User: The target is a response regulator receiver domain-containing protein from Terriglobus.

Target sequence: MTRQRILIAEDYVRLAEAFRKLLEPEFEVLGIVSDGRTLLREAMLLRPDLITLDLSMPSFEVNEARRQLAEFAPHTKLLIVTMNEDPEIAASALSGWAHGYVLKKSASSELVHAVREVLAGRQYMTPRLVR

Starting nanobody, numbered sequentially: QVQLQESGGGLVQPGGSLRLSCAASGSISFRDLVGWYRQVPGKERELVATITSSGRTFFADSARGRFTISRGNAKNTVYLQMNNLKPEDTAVYYCWSYDRGKFPTETWGQGTQVTVSS

Modelled complex:
């Protein structure tokens, strides 16, 4: 059985490499993209099973990106990884277009589990945001 | 180095058809993605259709079912067949290619005008 395929979207290089190291033992990490224009093109080419997605990347417009990914990469799961701790923003994203929402400060302990949950078809939210 | 040249634009009545062509200069084939964007004055360019080196196609919702995209035999040409054209399709159409390489690069054509008007 082939490993599920992950694309990392994060413009901070050291953090992106840390995510890669966390995920590579279990998943095939296809690459790291650092801006919104490149993200769509790579998603179409590579057809990842899941993207870990930093909303603060350069050239990233949330509404544009979600529309384009829905149109051009409809099978790819989206796991937001962010510094934004606002529970209303997390809930809005999960109700509309994303499949998971993880805080960057929790990523070292949560990222692998969150990816497993989302790929299994479940939603994931960093626990402290749920309440 | 590589330049893209569009042709086939023009004036057409609603319901009509046009076939746009794009050729890459030199002897290299399109490698990763090639396709078409369009731009209406005052708006940003929007993706219309793409095709991969393996032949997979992707279409914007506005184009799906009316447009088809194909590669030429020499793999340095891409075509956009546009059927059942509507006034909303009026725009400058740009050929575009994307090469992943070590550093992803994009190449743009100069654009060809499509005008759909009675």
């Amino acid at each position: 059985m082939t490993r599920q395929r992950i694309l990392i979207a994060e413009d901070y290089v050291r953090l992106a490499e840390a995510f890669r190291k966390l995920l590579e033992p279990e998943f095939e990490v296809l690459g790291i993209v650092s801006d919104g224009r490149t993200l769509l093109r790579e998603a179409m080419l590579l057809r990842p099973d899941l993207i870990t997605l930093d909303l603060s990347m350069p050239s990233f417009e949330v509404n544009e990106a979600r529309r384009q990914l829905a149109e051009f990469a409809p099978h790819t799961k989206l796991l937001i990884v962010t510094m934004n701790e606002d529970p209303e923003i997390a809930a809005s994203a999960l109700s509309g277009w994303a499949h998971g929402y993880v805080l960057k400060k929790s990523a070292s302990s949560e990222l692998v589990h969150a990816v497993r949950e989302v790929l299994a078809g479940r939603q994931y939210m960093t626990p402290r945001l749920v309440r | 180095q590589v330049q893209l040249q569009e042709s086939g634009g023009g004036l057409v009545q609603p319901g009509g058809s046009l076939r746009l062509s794009c050729a890459a200069s030199g002897s290299i084939s399109f490698r990763d993605l090639v396709g078409w964007y369009r731009q209406v004055p005052g708006k940003e360019r929007e993706l219309v259709a793409t095709i991969t080196s393996s032949g997979r196609t992707f279409f914007a919702d506005s184009a799906r079912g009316r447009f088809t995209i194909s590669r030429g035999n020499a793999k340095n040409t891409v075509y956009l067949q546009m059927n059942n054209l509507k006034p909303e399709d009026t725009a400058v159409y740009y050929c575009w290619s994307y090469d992943r390489g070590k550093f992803p690069t994009e190449t743009w054509g100069q654009g060809t005008q499509v005008t759909v008007s009675s």

Model: All structures and binding changes here are computed, not measured, and reflect how a structure prediction model rates each variant's interface.

User: The first design changes the nanobody's E to L at position 106, in CDR3. E106 forms a salt bridge with target R41. What happens?

Model: Predicted binding is much weaker, and the model cannot place the nanobody reliably. Leucine has no charge to pair with R41, so the lost salt bridge is the likely cause.

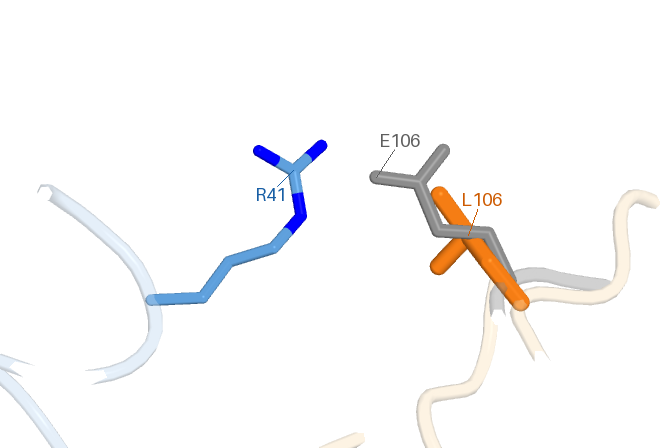
E to L at position 106 beside target R41, overlaid on the earlier pose, with the old side chain gray, the new one orange and target residues blue. In every panel, a dashed line is a polar contact in that particular model; some don't hold up in repeat predictions, and the text doesn't count them.

User: Back on the starting design, what about L to M at position 33 in CDR1, with Y to H at position 98? Both original residues rest against target R41 and L45, and Y98 also hydrogen-bonds to target E42.

Model: This design badly underperforms in silico, with no dependable pose. Methionine is more flexible than leucine, and histidine is shorter than tyrosine, so either could loosen the fit around L45.

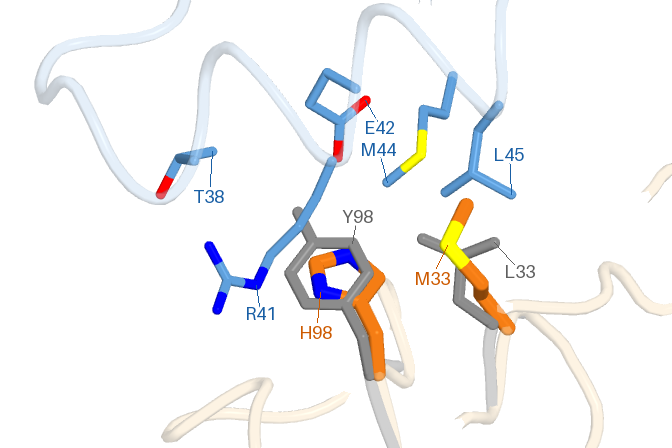
L to M at position 33 and Y to H at position 98, on the earlier pose, near target R41, E42 and L45.

User: And L to E at position 33, with R to H at position 100? R100, in CDR3, touches target E42 and L45 and forms a salt bridge with E42.

Model: Predicted binding falls sharply, and the docking is uncertain. Glutamate would put charge beside hydrophobic L45, while a mostly neutral histidine probably cannot sustain the salt bridge. Either might be responsible.

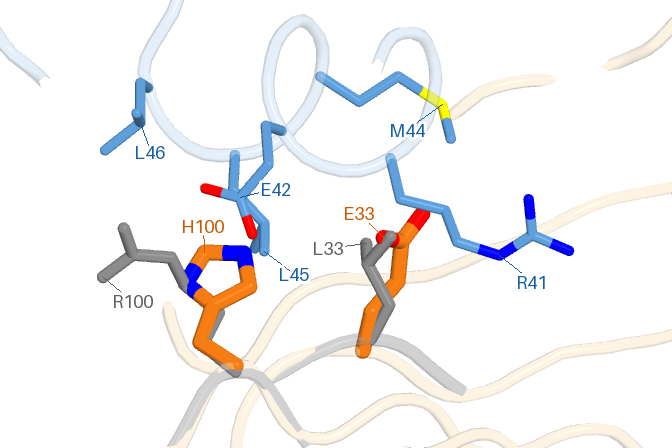
L to E at position 33 and R to H at position 100, on the earlier pose, near target R41, E42 and L45.

User: How about D to E at position 32, with L to S at position 33? Both CDR1 residues contact target L45.

Model: The result is far weaker predicted binding, without a trustworthy complex. Small, polar serine may leave L45 poorly covered, though the longer acid at 32 could also interfere.

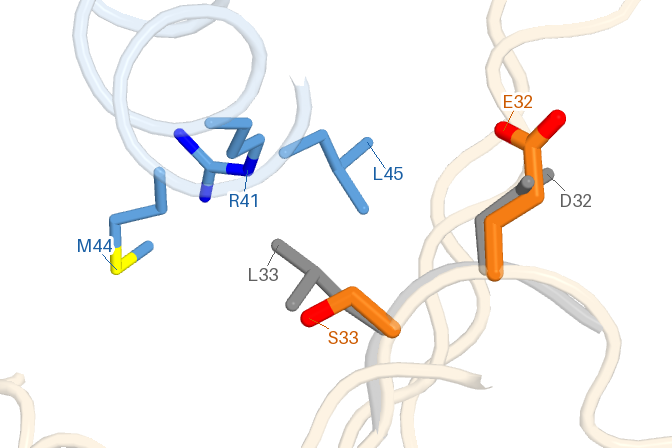
D to E at position 32 and L to S at position 33, on the earlier pose, near target R41, M44 and L45.

User: Next come T to S at position 50, in CDR2, and Y to F at position 98. T50 only grazes target M44, and Y98 has its hydrogen bond to E42.

Model: In silico, the pair greatly underperforms the incumbent, and no clear pose emerges. Phenylalanine lacks the hydroxyl for that hydrogen bond, a plausible cause, but the methyl lost at 50 may matter too.

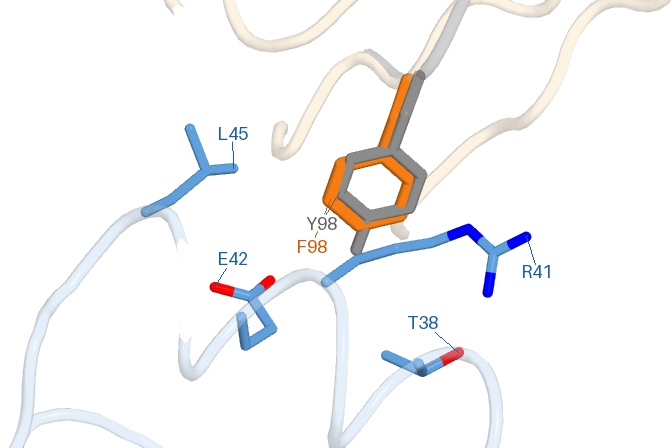
Y to F at position 98, with target T38, R41, E42 and L45.

User: What about S to N at position 53, with E to D at position 106? S53, in CDR2, has no lasting target contact, while E106 pairs with R41.

Model: Predicted binding is stronger, so this becomes the incumbent. D106 keeps the salt bridge, and N53 stays out of contact. Binder T52 now touches target L45, although binder Y37 loses a hydrogen bond to R41, and R100 no longer packs against E42. The shorter acid may hold R41 more favorably, but the two mutations cannot be separated.

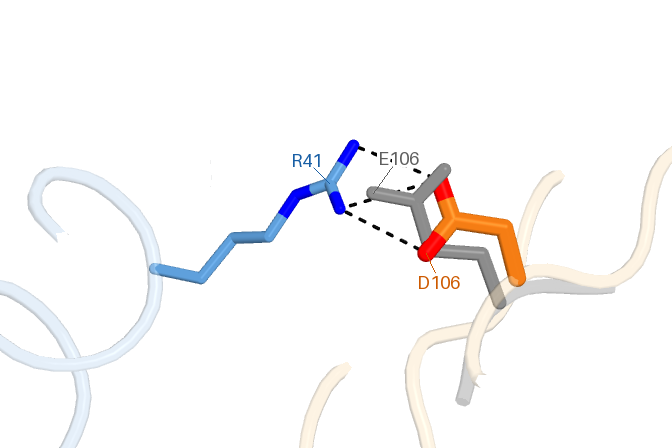
E to D at position 106, beside target R41.

User: On that incumbent, what do D to Y at position 32 and F to H at position 58 do? D32 touches target L45, and F58, in CDR2, lies against target M44 and F72.

Model: They make predicted binding much weaker and leave the pose unresolved. Polar histidine probably suits that hydrophobic patch poorly, and tyrosine may be too bulky at 32.

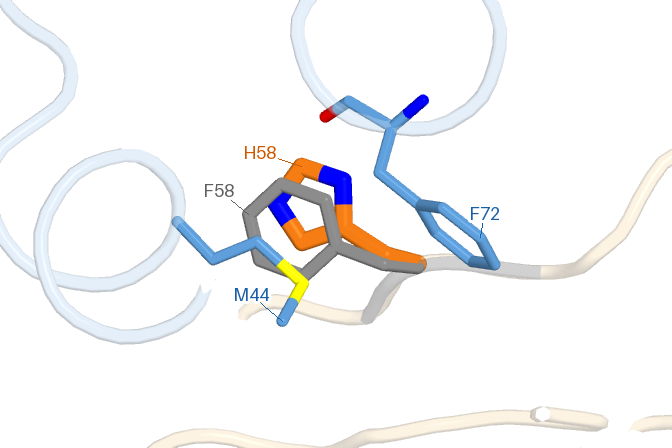
F to H at position 58, on the earlier pose, beside target M44 and F72.

User: And at those same sites, D to A at position 32 with F to L at position 58?

Model: That design also underperforms by a wide margin in silico. A32 hardly reaches L45, and L58 keeps M44 but loses F72. Binder L33 and T50 pick up M44, while L33 leaves R41 and T52 leaves L45. Thinner coverage of L45 or F72 could explain the drop.

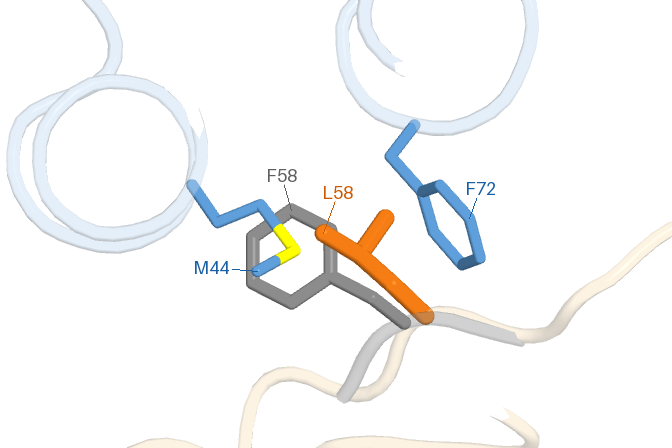
F to L at position 58, beside target M44 and F72.

User: What about L to I at position 33, with F to M at position 59? L33 sits against target R41 and L45, whereas F59, in CDR2, just brushes target E71 and F72.

Model: Predicted binding weakens greatly, and the nanobody finds no convincing placement. Isoleucine branches closer to the backbone and may not fit leucine's space, though replacing F59 could instead disturb CDR2.

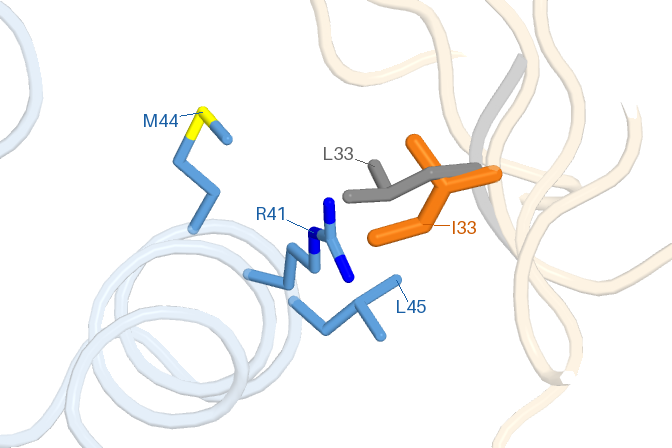
L to I at position 33, on the earlier pose, near target R41, M44 and L45.

User: The next design has S to D at position 54 and T to R at position 57. Neither original CDR2 residue touches the target consistently.

Model: It outperforms the incumbent in silico, and both mutations carry forward. Neither new residue makes a steady contact. Binder Y37 regains its hydrogen bond to R41 and T50 settles against M44, while T52 lets go of L45. The effect may be indirect, as the contacts offer no clear explanation.

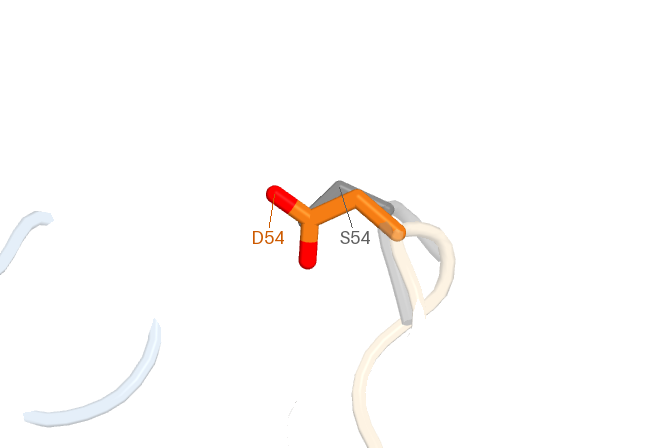
S to D at position 54, with no target residue near enough to draw.

User: What follows from R to V at position 56, with F to W at position 58? R56 hydrogen-bonds to the backbone of target M44 and L45 and lies against target R47, despite their like charges. F58 covers M44 and F72.

Model: Predicted binding is weaker. V56 touches R47 but loses the backbone hydrogen bonds. W58 gives up M44, contacts E71 and F72, and hydrogen-bonds to E71's backbone. Binder D54 gains a salt bridge with R47, but L33 loses L45, and D61 loses its packing and backbone hydrogen bond with E71. The better charge pairing apparently cannot offset these losses.

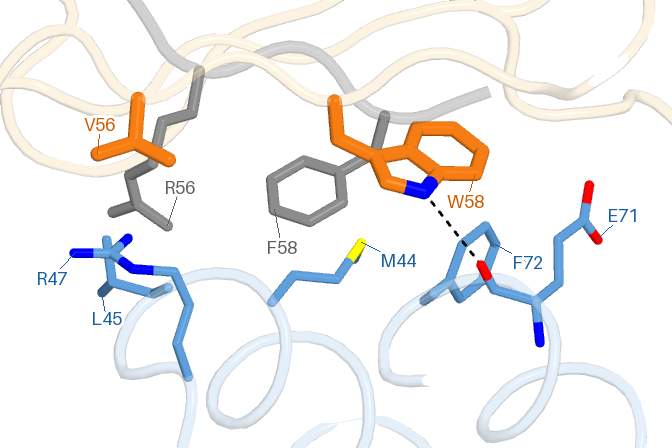
R to V at position 56 and F to W at position 58, with target M44, L45, R47, E71 and F72.

User: Suppose we restore two starting residues, with N to S at position 53 and D to E at position 106. N53 makes no steady contact, and in the incumbent D106 forms salt bridges with target R37 and R41.

Model: The reversal underperforms in silico, so N53 and D106 stay. E106 reaches the same arginines and S53 remains out of contact, but binder L47 loses target M44. Acid length might subtly alter how the nanobody sits, though position 53 could contribute.

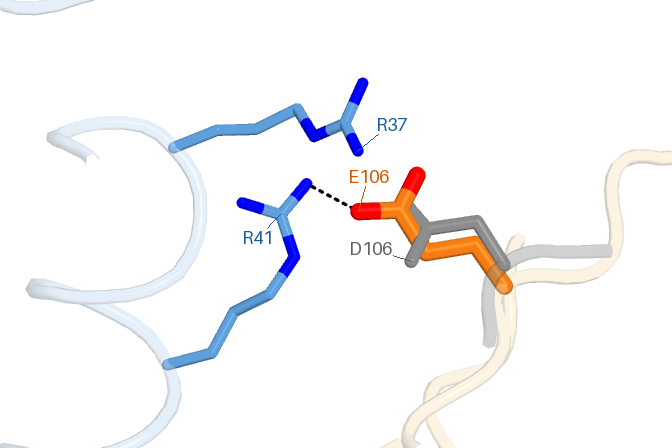
D to E at position 106, beside target R37 and R41.

User: How about L to I at position 33, with W to E at position 96? L33 contacts target R41 and L45, and W96, in CDR3, packs against R41.

Model: Much weaker binding is predicted, with no reliable pose. Glutamate could in principle pair with R41, but it removes the broad ring that arginine lies against. Isoleucine at 33 is an equally plausible cause.

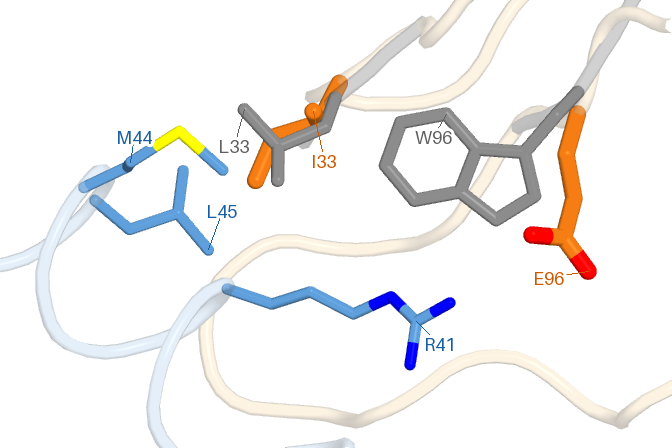
L to I at position 33 and W to E at position 96, on the earlier pose, near target R41, M44 and L45.

User: And L to I at position 33 with Y to F at position 98? These residues share target R41 and L45, with Y98 also bonding to E42.

Model: This combination heavily underperforms in silico, and its placement is uncertain. Both mutations look conservative, yet altered branching or the missing hydroxyl may be enough to upset the fit. Neither appears alone in any design, so the cause stays open.

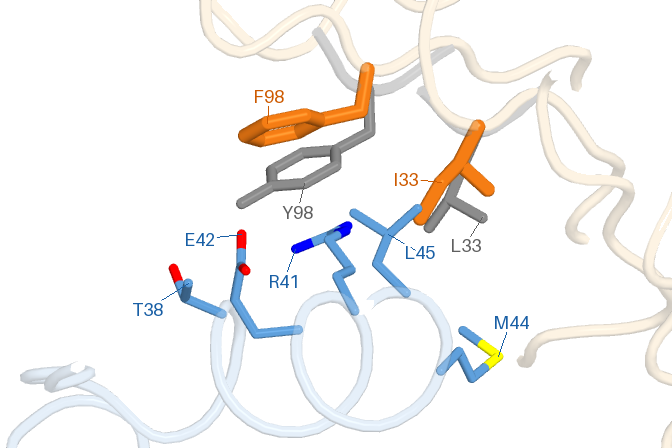
L to I at position 33 and Y to F at position 98, on the earlier pose, near target R41, E42 and L45.

User: What about F to I at position 58 by itself, replacing the ring against target M44 and F72?

Model: Predicted binding is stronger, and this design becomes the incumbent. I58 retains both contacts, and binder A60 now meets F72. A compact hydrophobic side chain may let the surfaces sit closer. Leucine here loses F72, which could reflect its different branching or the accompanying mutation at 32.

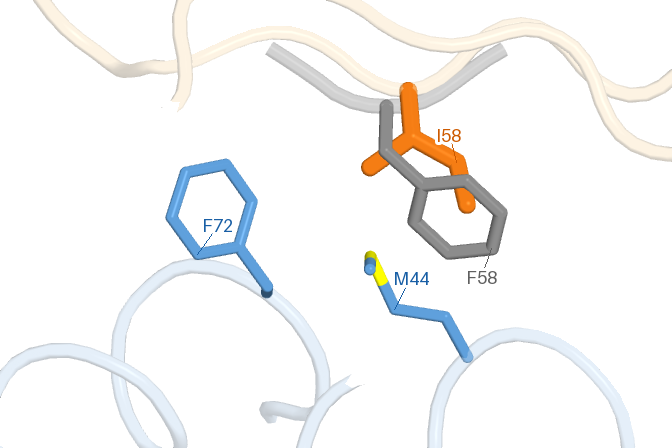
F to I at position 58, beside target M44 and F72.

User: Which design is best overall?

Model: That last one, carrying N53, D54, R57, I58 and D106. It far outperforms the starting nanobody in silico, with a confidently modelled interface.

Final sequence: QVQLQESGGGLVQPGGSLRLSCAASGSISFRDLVGWYRQVPGKERELVATITNDGRRIFADSARGRFTISRGNAKNTVYLQMNNLKPEDTAVYYCWSYDRGKFPTDTWGQGTQVTVSS

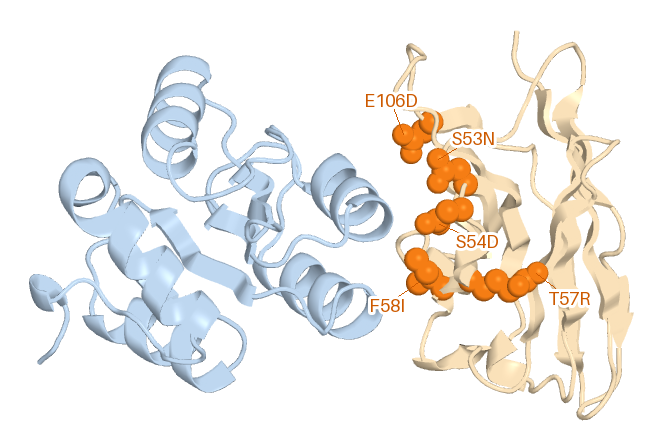
The final complex, with the target pale blue, the nanobody pale orange and side chains that differ from the start as orange spheres.

User: What does this target want from a binder?

Model: The predictions favor hydrophobic cover for target M44, L45 and F72, with polar partners for R41 and E42. Binder L47 and I58 cover M44 and F72, helped by T50 and A60 respectively, while D32, L33, Y98 and R100 surround L45.

Target R41 takes an acid at binder position 106, aspartate in the best design, plus a hydrogen bond from Y37 and packing from L33, W96 and Y98. Target E42 pairs with Y98's hydroxyl and R100's positive charge. Binder R56 hydrogen-bonds to the backbone of M44 and L45, and D61 makes a backbone hydrogen bond with E71, both despite nearby like charges.

The predictions argue against losing the charge at 106. They also discourage a polar or oversized residue at 58, and replacing D32, L33, R56, W96, Y98 or R100, although all that evidence comes from paired mutations.